# Point mutations in a minibinder against a Brassica hexosyltransferase

The target is a hexosyltransferase from Brassica, possibly a single domain of it.

Target sequence: MVVFNIETKMWEHVMTEPEMNYALTTSNACAVMADKIYTKASYGSHVYEPKESKWQTEYMLNSKYWGNSCVVDDVLYYHDRVTNTLSAYDPIHKCWGVVEGLKKFLAETRCSKWSYTVSYGRNVVLLFCRICEIWCAKISLERRQGGVIRVRLNGVTMF

Starting minibinder sequence: MEIARFKLEGSLDGEPKKDGSYHVKLKQLDGDPNPDDFKFSADVKSEEELLKKAAAAIKAYLDKQ

Predicted complex (target, then binder):
């Protein structure tokens, strides 16, 4: 079995238990955040702690199909098309929140089927299909009072 | 927030190639990056595959900047 070593950022061969090998070979999403490896299979999300050689179920992460997600600053971002939000999972507090400031944009540009995110620096880049077009939104993020994550307003950023 | 739009050139609903794929291109209409700098073409079998390949290409382009 092959696992990701967070310190080296490389996949490594390790001894496996049947459960660990099954989780890795059936996963359809993978994310690294807060020095842990998170996987999503059809029937559950799991977390691997390499330094303790330990797998656990990550129940709160299970509440969404977080494929096509990305990680920025140890926060997992997922475009939830059921609620039409950019959701943010905090692995330290084990909770989902919603990125504020995107409601109008997402409502006006609602994609019908497919979207994808990638990380770029401290930005989330959201891609989605619309009639004969692909839209690419580069979303700059900031943390507000109370730990709320919000879209950074361009008029205040001088670069 | 910065937005770029790309027009699909080619079709996903006509006659496919022998292997079942369609050759498509993306032409940048506006936004960043510069339209002359980003080039994309691919053979794809579905809209989902197109989006995945386009996302990978855009990520690769952005990482070079």
């Amino acid at each position: 079995m092959v696992v990701f070593n967070i310190e080296t950022k490389m996949w490594e061969h390790v001894m496996t238990e049947p459960e660990m090998n099954y989780a890795l070979t059936t996963s359809n999403a993978c994310a690294v955040m807060a020095d842990k490896i998170y996987t999503k299979a059809s029937y559950g999300s799991h977390v691997y702690e390499p330094k303790e050689s330990k797998w656990q179920t990550e129940y709160m992460l299970n509440s969404k199909y977080w494929g096509n997600s990305c990680v920025v600053d140890d926060v997992l971002y997922y475009h939830d098309r059921v609620t039409n939000t950019l959701s943010a999972y905090d692995p330290i507090h084990k909770c989902w929140g919603v990125v504020e400031g995107l409601k109008k944009f997402l409502a006006e540009t609602r994609c019908s089927k497919w979207s994808y995110t990638v990380s770029y620096g401290r930005n989330v880049v959201l891609l989605f299909c619309r009639i004969c077009e692909i839209w690419c939104a580069k979303i700059s993020l900031e943390r507000r009072q109370g730990g709320v994550i919000r879209v950074r307003l361009n008029g205040v950023t001088m670069f | 927030m910065e937005i770029a739009r790309f027009k699909l050139e080619g079709s996903l609903d006509g006659e496919p190639k022998k292997d079942g794929s369609y050759h498509v291109k993306l032409k940048q209409l506006d936004g960043d990056p510069n339209p002359d700098d980003f080039k994309f073409s691919a053979d794809v079998k579905s809209e989902e595959e197109l989006l995945k390949k386009a996302a990978a290409a855009i990520k690769a382009y952005l990482d070079k900047q």

All structures and binding outcomes described here are computer predictions, not measurements.

## The first strand and the helix

The first mutant, L8F in the binder's first strand, is expected to hurt binding relative to the starting design. L8 rests against target C132 and shares a main-chain hydrogen bond with it. Phenylalanine still touches C132 but loses that bond, which suggests that the larger ring cannot fit without disturbing the backbone pairing. The starting design remains the running best.

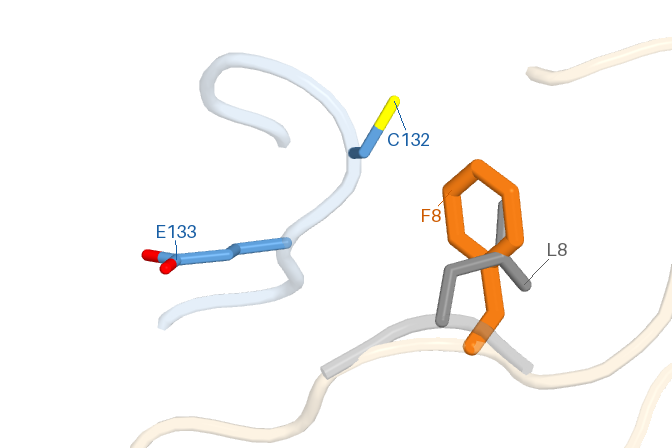
Binder mutation L8F beside target C132 and E133, with the old side chain in gray, the new one in orange and target residues in blue. Each close-up shows one of several predicted models, with close polar atoms joined by dashes; some don't hold up in repeat predictions, and the text doesn't count them.

K52W, in the binder's helix, is also expected to hurt. Lysine and tryptophan both lie against target Y116, and the mutant adds a salt bridge between binder E47 and target K113. These contacts do not explain the decline, but offering the tyrosine an aromatic partner brings no predicted benefit. K52 is retained.

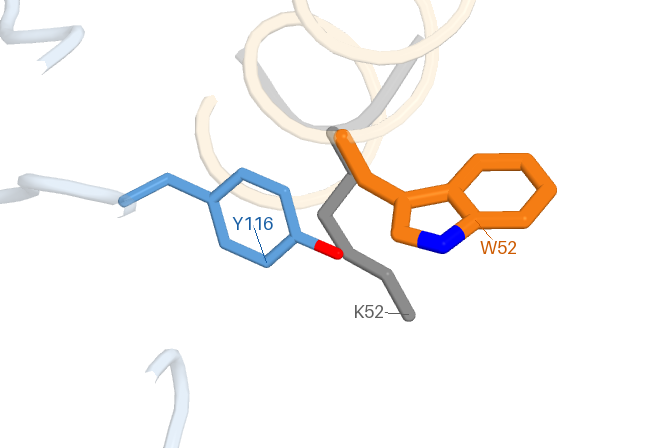
Binder mutation K52W next to target Y116.

At the binder's C-terminus, Q65S is expected to make little difference. Either polar side chain only grazes target Y120, so this position probably contributes little. A backbone hydrogen bond appears between binder L62 and target Y120 without a clear gain, and the mutation is not carried forward.

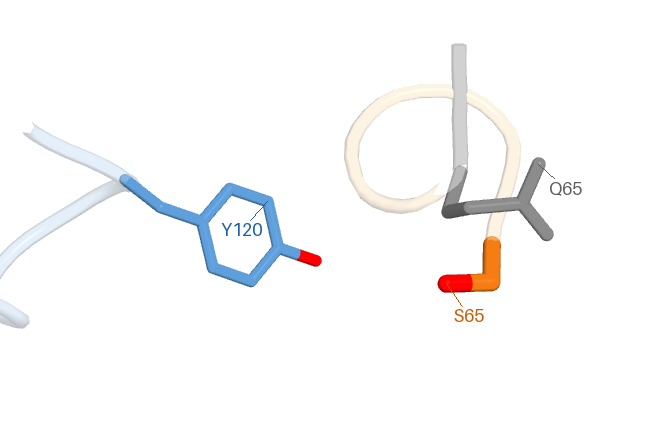
Binder mutation Q65S near target Y120.

The conservative helix mutation L62I is expected to hurt. Isoleucine keeps the contact that leucine makes with target Y120, but one turn earlier binder I58 loses touch with target L127, and binder K59 loses its hydrogen bond to the backbone of target S119. Branching close to the main chain may alter how this stretch of helix sits on the target's strands. Leucine stays.

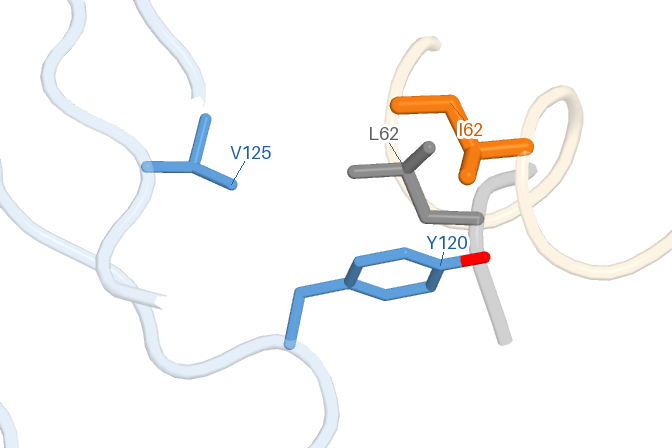
Binder mutation L62I with target Y120 and V125.

Back in the first strand, F6N is expected to hurt severely and is discarded. F6 pairs its backbone with target I134 and lays its ring against the same residue, whereas the mutant cannot be placed reliably on the target. Asparagine could in principle make the same backbone bond, so the likely cause is the loss of a large nonpolar side chain.

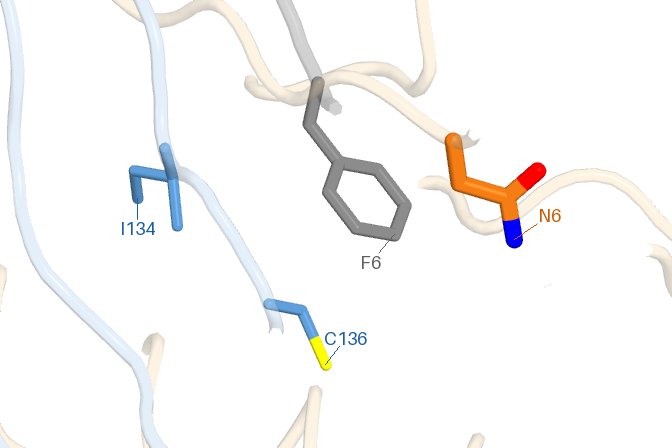
Binder mutation F6N, with the mutant laid onto the earlier design's pose, beside target I134 and C136.

L51F enlarges a nonpolar side chain in the helix and is expected to hurt. L51 nestles among target W114, S115, Y116, L127, F128, C129 and I134. Phenylalanine gives up S115, Y116 and L127, while binder L50 parts from target I134 and binder A55 from target L127. New contacts, binder F6 with target C136 and a salt bridge from binder E47 to target K113, do not compensate. The site appears to suit the shape of leucine better than a rigid ring, and L51 is kept.

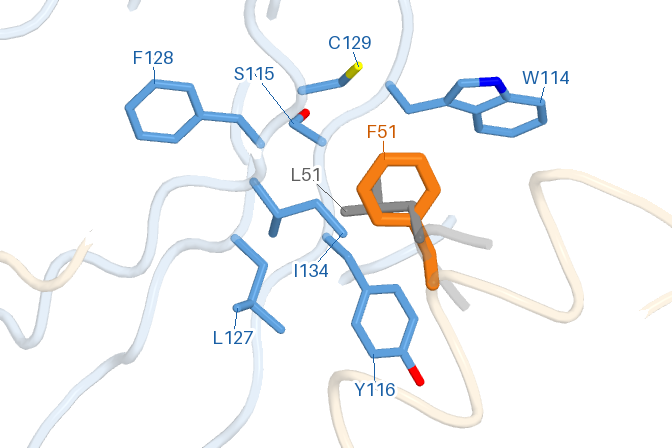
Binder mutation L51F among target W114, S115, Y116, L127, F128, C129 and I134.

## The helix face and its surroundings

D63A, near the end of the helix, is expected to help greatly. Aspartate only brushes target Y120, while alanine allows a backbone hydrogen bond to it. Farther away, binder M1 gains main-chain hydrogen bonds with target G155 and T157, and binder E2 meets target F159, although the salt bridge between binder R5 and target E133 is lost.

Alanine favors a helix more than aspartate does and puts no charge beside the tyrosine. It may therefore settle the helix end in a way that lets the target's C-terminal tail close onto the binder. The D63A mutant becomes the running best.

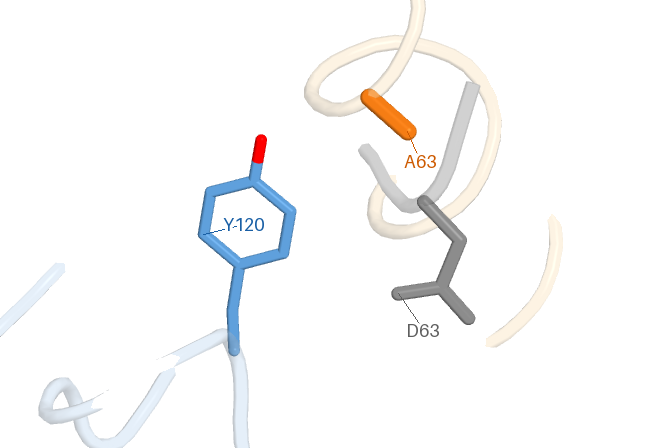
Binder mutation D63A beside target Y120.

On this new background, the helix mutation A55Y is expected to hurt substantially. A55 sits against target Y116, V118 and L127. Tyrosine retains these partners and reaches target V125 as well, but binder M1 loses its bonds to target G155 and T157, and binder E2 separates from target F159. The bulky ring probably props the helix away from a surface that alanine can approach closely. Alanine is retained.

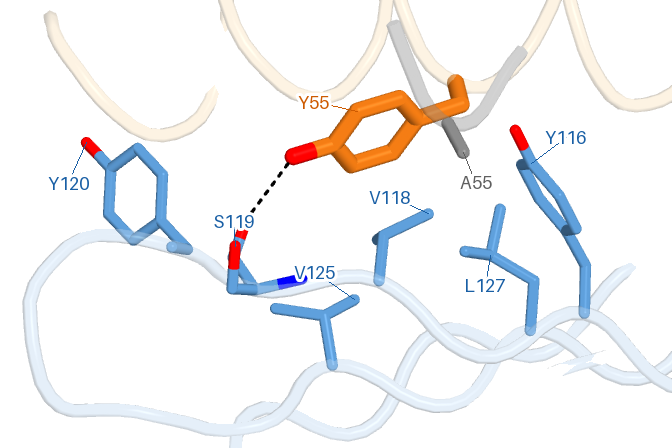
Binder mutation A55Y facing target Y116, V118, V125 and L127.

K52F is expected to hurt badly and is set aside. The lysine of the running best lies along target Y116, but the mutant yields no trustworthy bound arrangement, so its contacts cannot be read. Taken with K52W, the result suggests that this helix position prefers a flexible, charged side chain to an aromatic one. Lysine can lay its hydrocarbon stem on a ring while leaving its charge in water.

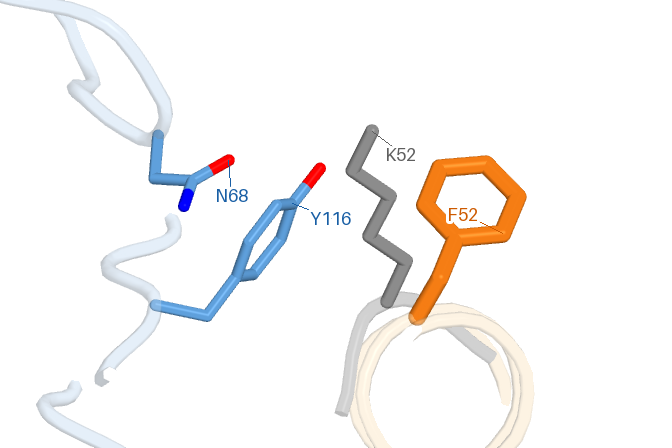
Binder mutation K52F with target N68 and Y116.

Near the start of the helix, E47V leaves predicted binding about where it was. Valine touches target W114 and C129 just as glutamate does, which implies that these contacts do not require a charge. Elsewhere, binder I58 trades target L127 for target F159, and binder L51 loses target F128. The running best keeps E47.

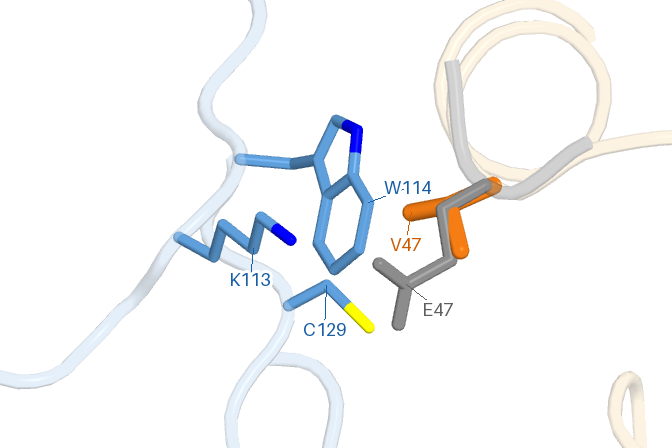
Binder mutation E47V near target K113, W114 and C129.

Y22R, in the binder's second strand, is expected neither to help nor to hurt appreciably. Neither tyrosine nor arginine makes a persistent contact with the target, which probably explains why so large a change in chemistry is tolerated. The mutation is not adopted.

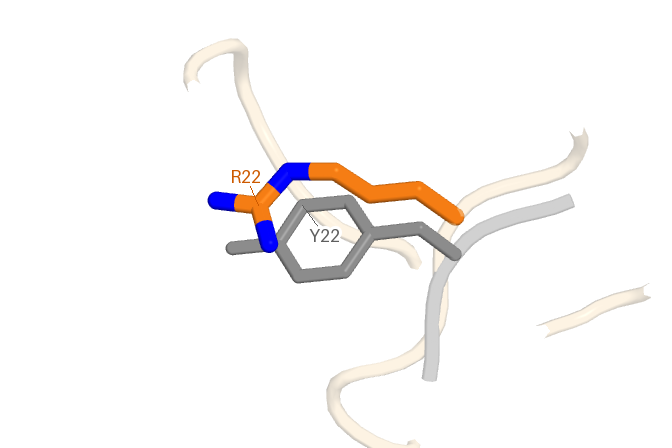
Binder mutation Y22R, with no target residue close enough to be drawn.

## The strand edge and the target's C-terminal tail

K7I, in the first strand, is expected to hurt markedly. K7 has only glancing contact with target C132, and isoleucine similarly skims target C132 and E133. Binder L29 loses its contact with target E133, and binder L51 with target F128. These modest changes do not readily account for the size of the effect, though position 7 lies between binder F6 and L8, which both pair with the target's backbone. Lysine stays in place.

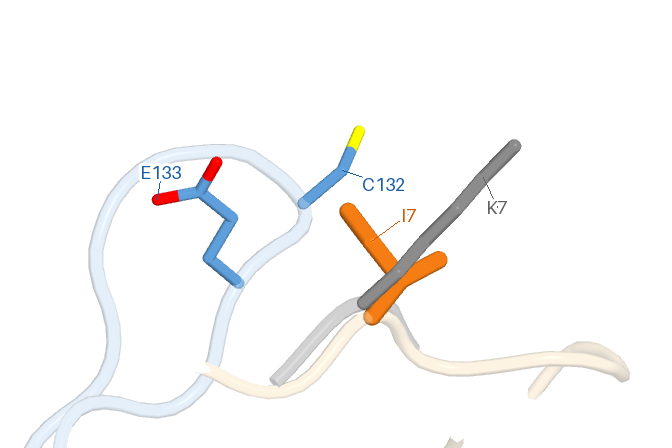
Binder mutation K7I beside target C132 and E133.

Near the binder's N-terminus, E2F is expected to hurt a great deal. E2 engages target K138 through a main-chain hydrogen bond, side-chain packing and a salt bridge, and it also touches target F159. Phenylalanine keeps none of this and merely grazes target M158. Binder M1 and I3 also lose their backbone bonds to the target's tail, a loss that the restored salt bridge between binder R5 and target E133 does not offset. The ring seems to dislodge the beginning of the strand, and the mutant is dropped.

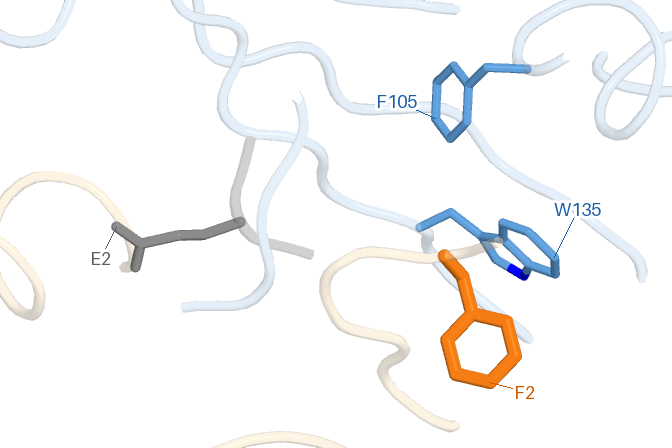
Binder mutation E2F, with the old binder laid onto the new pose, near target F105 and W135.

F6R is likewise expected to hurt severely and is not kept. Where phenylalanine both pairs with and covers target I134, arginine leaves the binder without a dependable predicted placement. A small polar residue and a long charged one have now both fared poorly here, so side-chain size alone is unlikely to be enough. The position appears to need nonpolar surface.

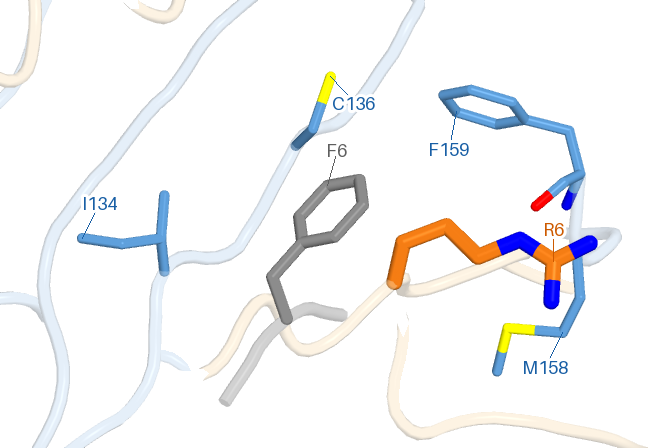
Binder mutation F6R, with the mutant laid onto the earlier design's pose, among target I134, C136, M158 and F159.

In the helix, L62F is expected to hurt considerably. L62 makes a backbone hydrogen bond to target Y120 and lies against both that residue and target F159. Phenylalanine keeps the Y120 interactions and reaches target V125, C136 and K138, but no longer meets F159. Binder E2 also loses F159, and binder M1 loses its bonds to target G155 and T157. The ring may take up room that the tail needs. As with A55Y, added local contact comes with losses elsewhere, and leucine again stays.

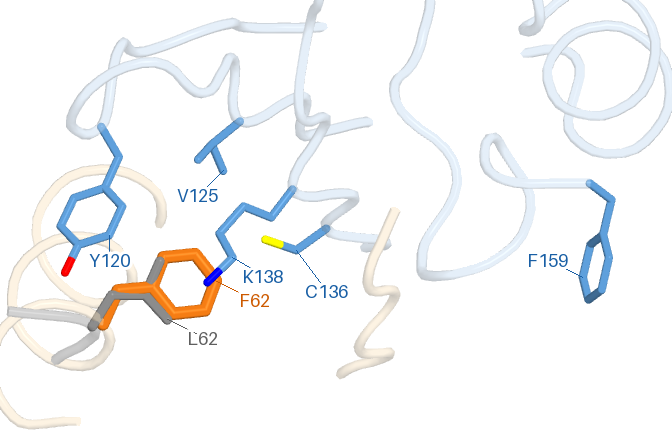
Binder mutation L62F among target Y120, V125, C136, K138 and F159.

D32L, in a binder loop, is expected to help. Aspartate has no stable partner on the target, whereas leucine rests against target F159, plausibly giving that ring a better nonpolar neighbor. Binder M1 gains contact with target V156, binder E2 gains target M158, and the salt bridge from binder R5 to target E133 returns. In exchange, binder I3 and Q28 lose hydrogen bonds to the backbone of target F159, and binder I58 leaves target L127. The tail appears to be reseated, and this mutant, carrying D32L and D63A, becomes the running best.

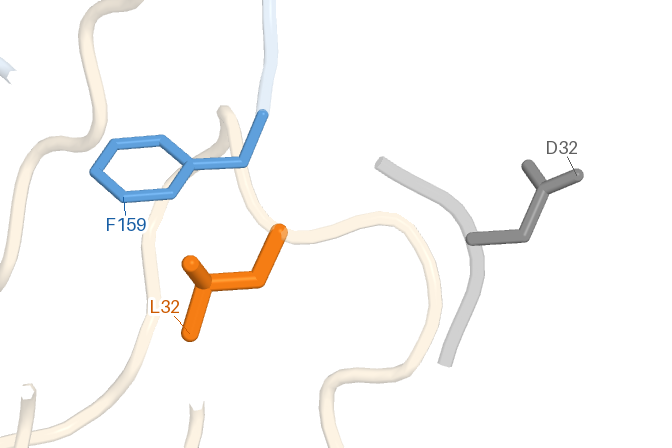
Binder mutation D32L, with the old binder laid onto the new pose, beside target F159.

E2G is expected to be roughly neutral. Glycine preserves the main-chain hydrogen bond with target K138 but gives up the salt bridge and the side-chain contacts with target K138, M158 and F159. Binder M1 lets go of target G155, V156 and T157 and picks up target A137, while binder I58 reaches target F159. The salt bridge thus seems dispensable, and the tail bonds of M1 are not essential on this background. The penalty for E2F more likely reflects bulk that breaks the strand pairing. The running best retains E2.

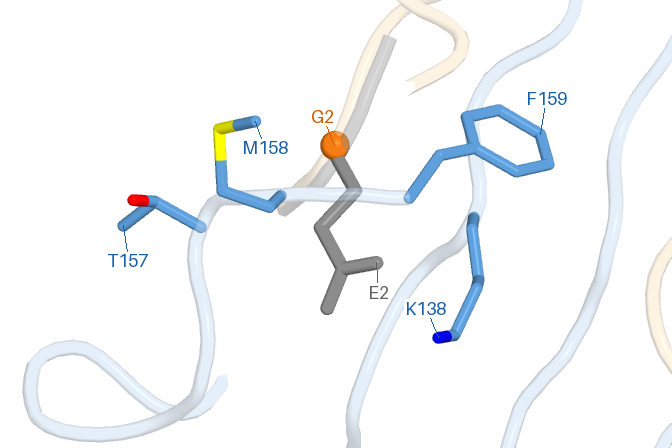
Binder mutation E2G with target K138, T157, M158 and F159.

## The interface as a whole

The best design overall carries D32L and D63A and is predicted to bind far better than the starting design.

Final sequence: MEIARFKLEGSLDGEPKKDGSYHVKLKQLDGLPNPDDFKFSADVKSEEELLKKAAAAIKAYLAKQ

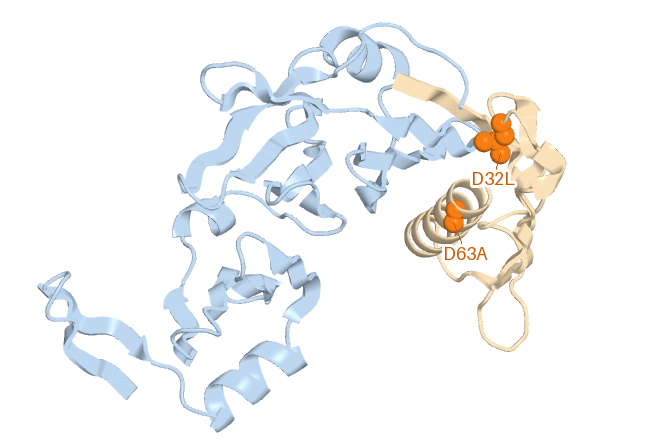
The whole final complex, with the target in pale blue, the binder in pale orange and the side chains that differ from the start as orange spheres.

The predictions favor a binder whose first strand pairs with the target's backbone, joining binder positions 2, 4, 6 and 8 to target K138, C136, I134 and C132. Position 6 does best with nonpolar phenylalanine, and position 8 with leucine in preference to a larger ring. Position 2 accepts glutamate or glycine but not phenylalanine. Position 7 favors lysine over isoleucine for reasons that remain unclear. Binder M1 and I3 cover a nonpolar patch around target F105, although no mutant tests them.

Along the helix, the predictions favor fit over bulk: leucine at 51 in the site around target W114, L127 and I134, small alanine at 55, flexible lysine at 52 against target Y116, and leucine at 62 against target Y120. The predicted gains come from replacing aspartates near target aromatic residues, with alanine at 63 beside Y120 and leucine at 32 beside F159. Binder positions 22, 47 and 65 tolerate the substitutions tried.

The changes to avoid, according to the predictions, are polar or charged residues at binder position 6, isoleucine at 7 or 62, and new aromatic rings at 2, 8, 51, 52, 55 or 62, even where a ring touches more of the target.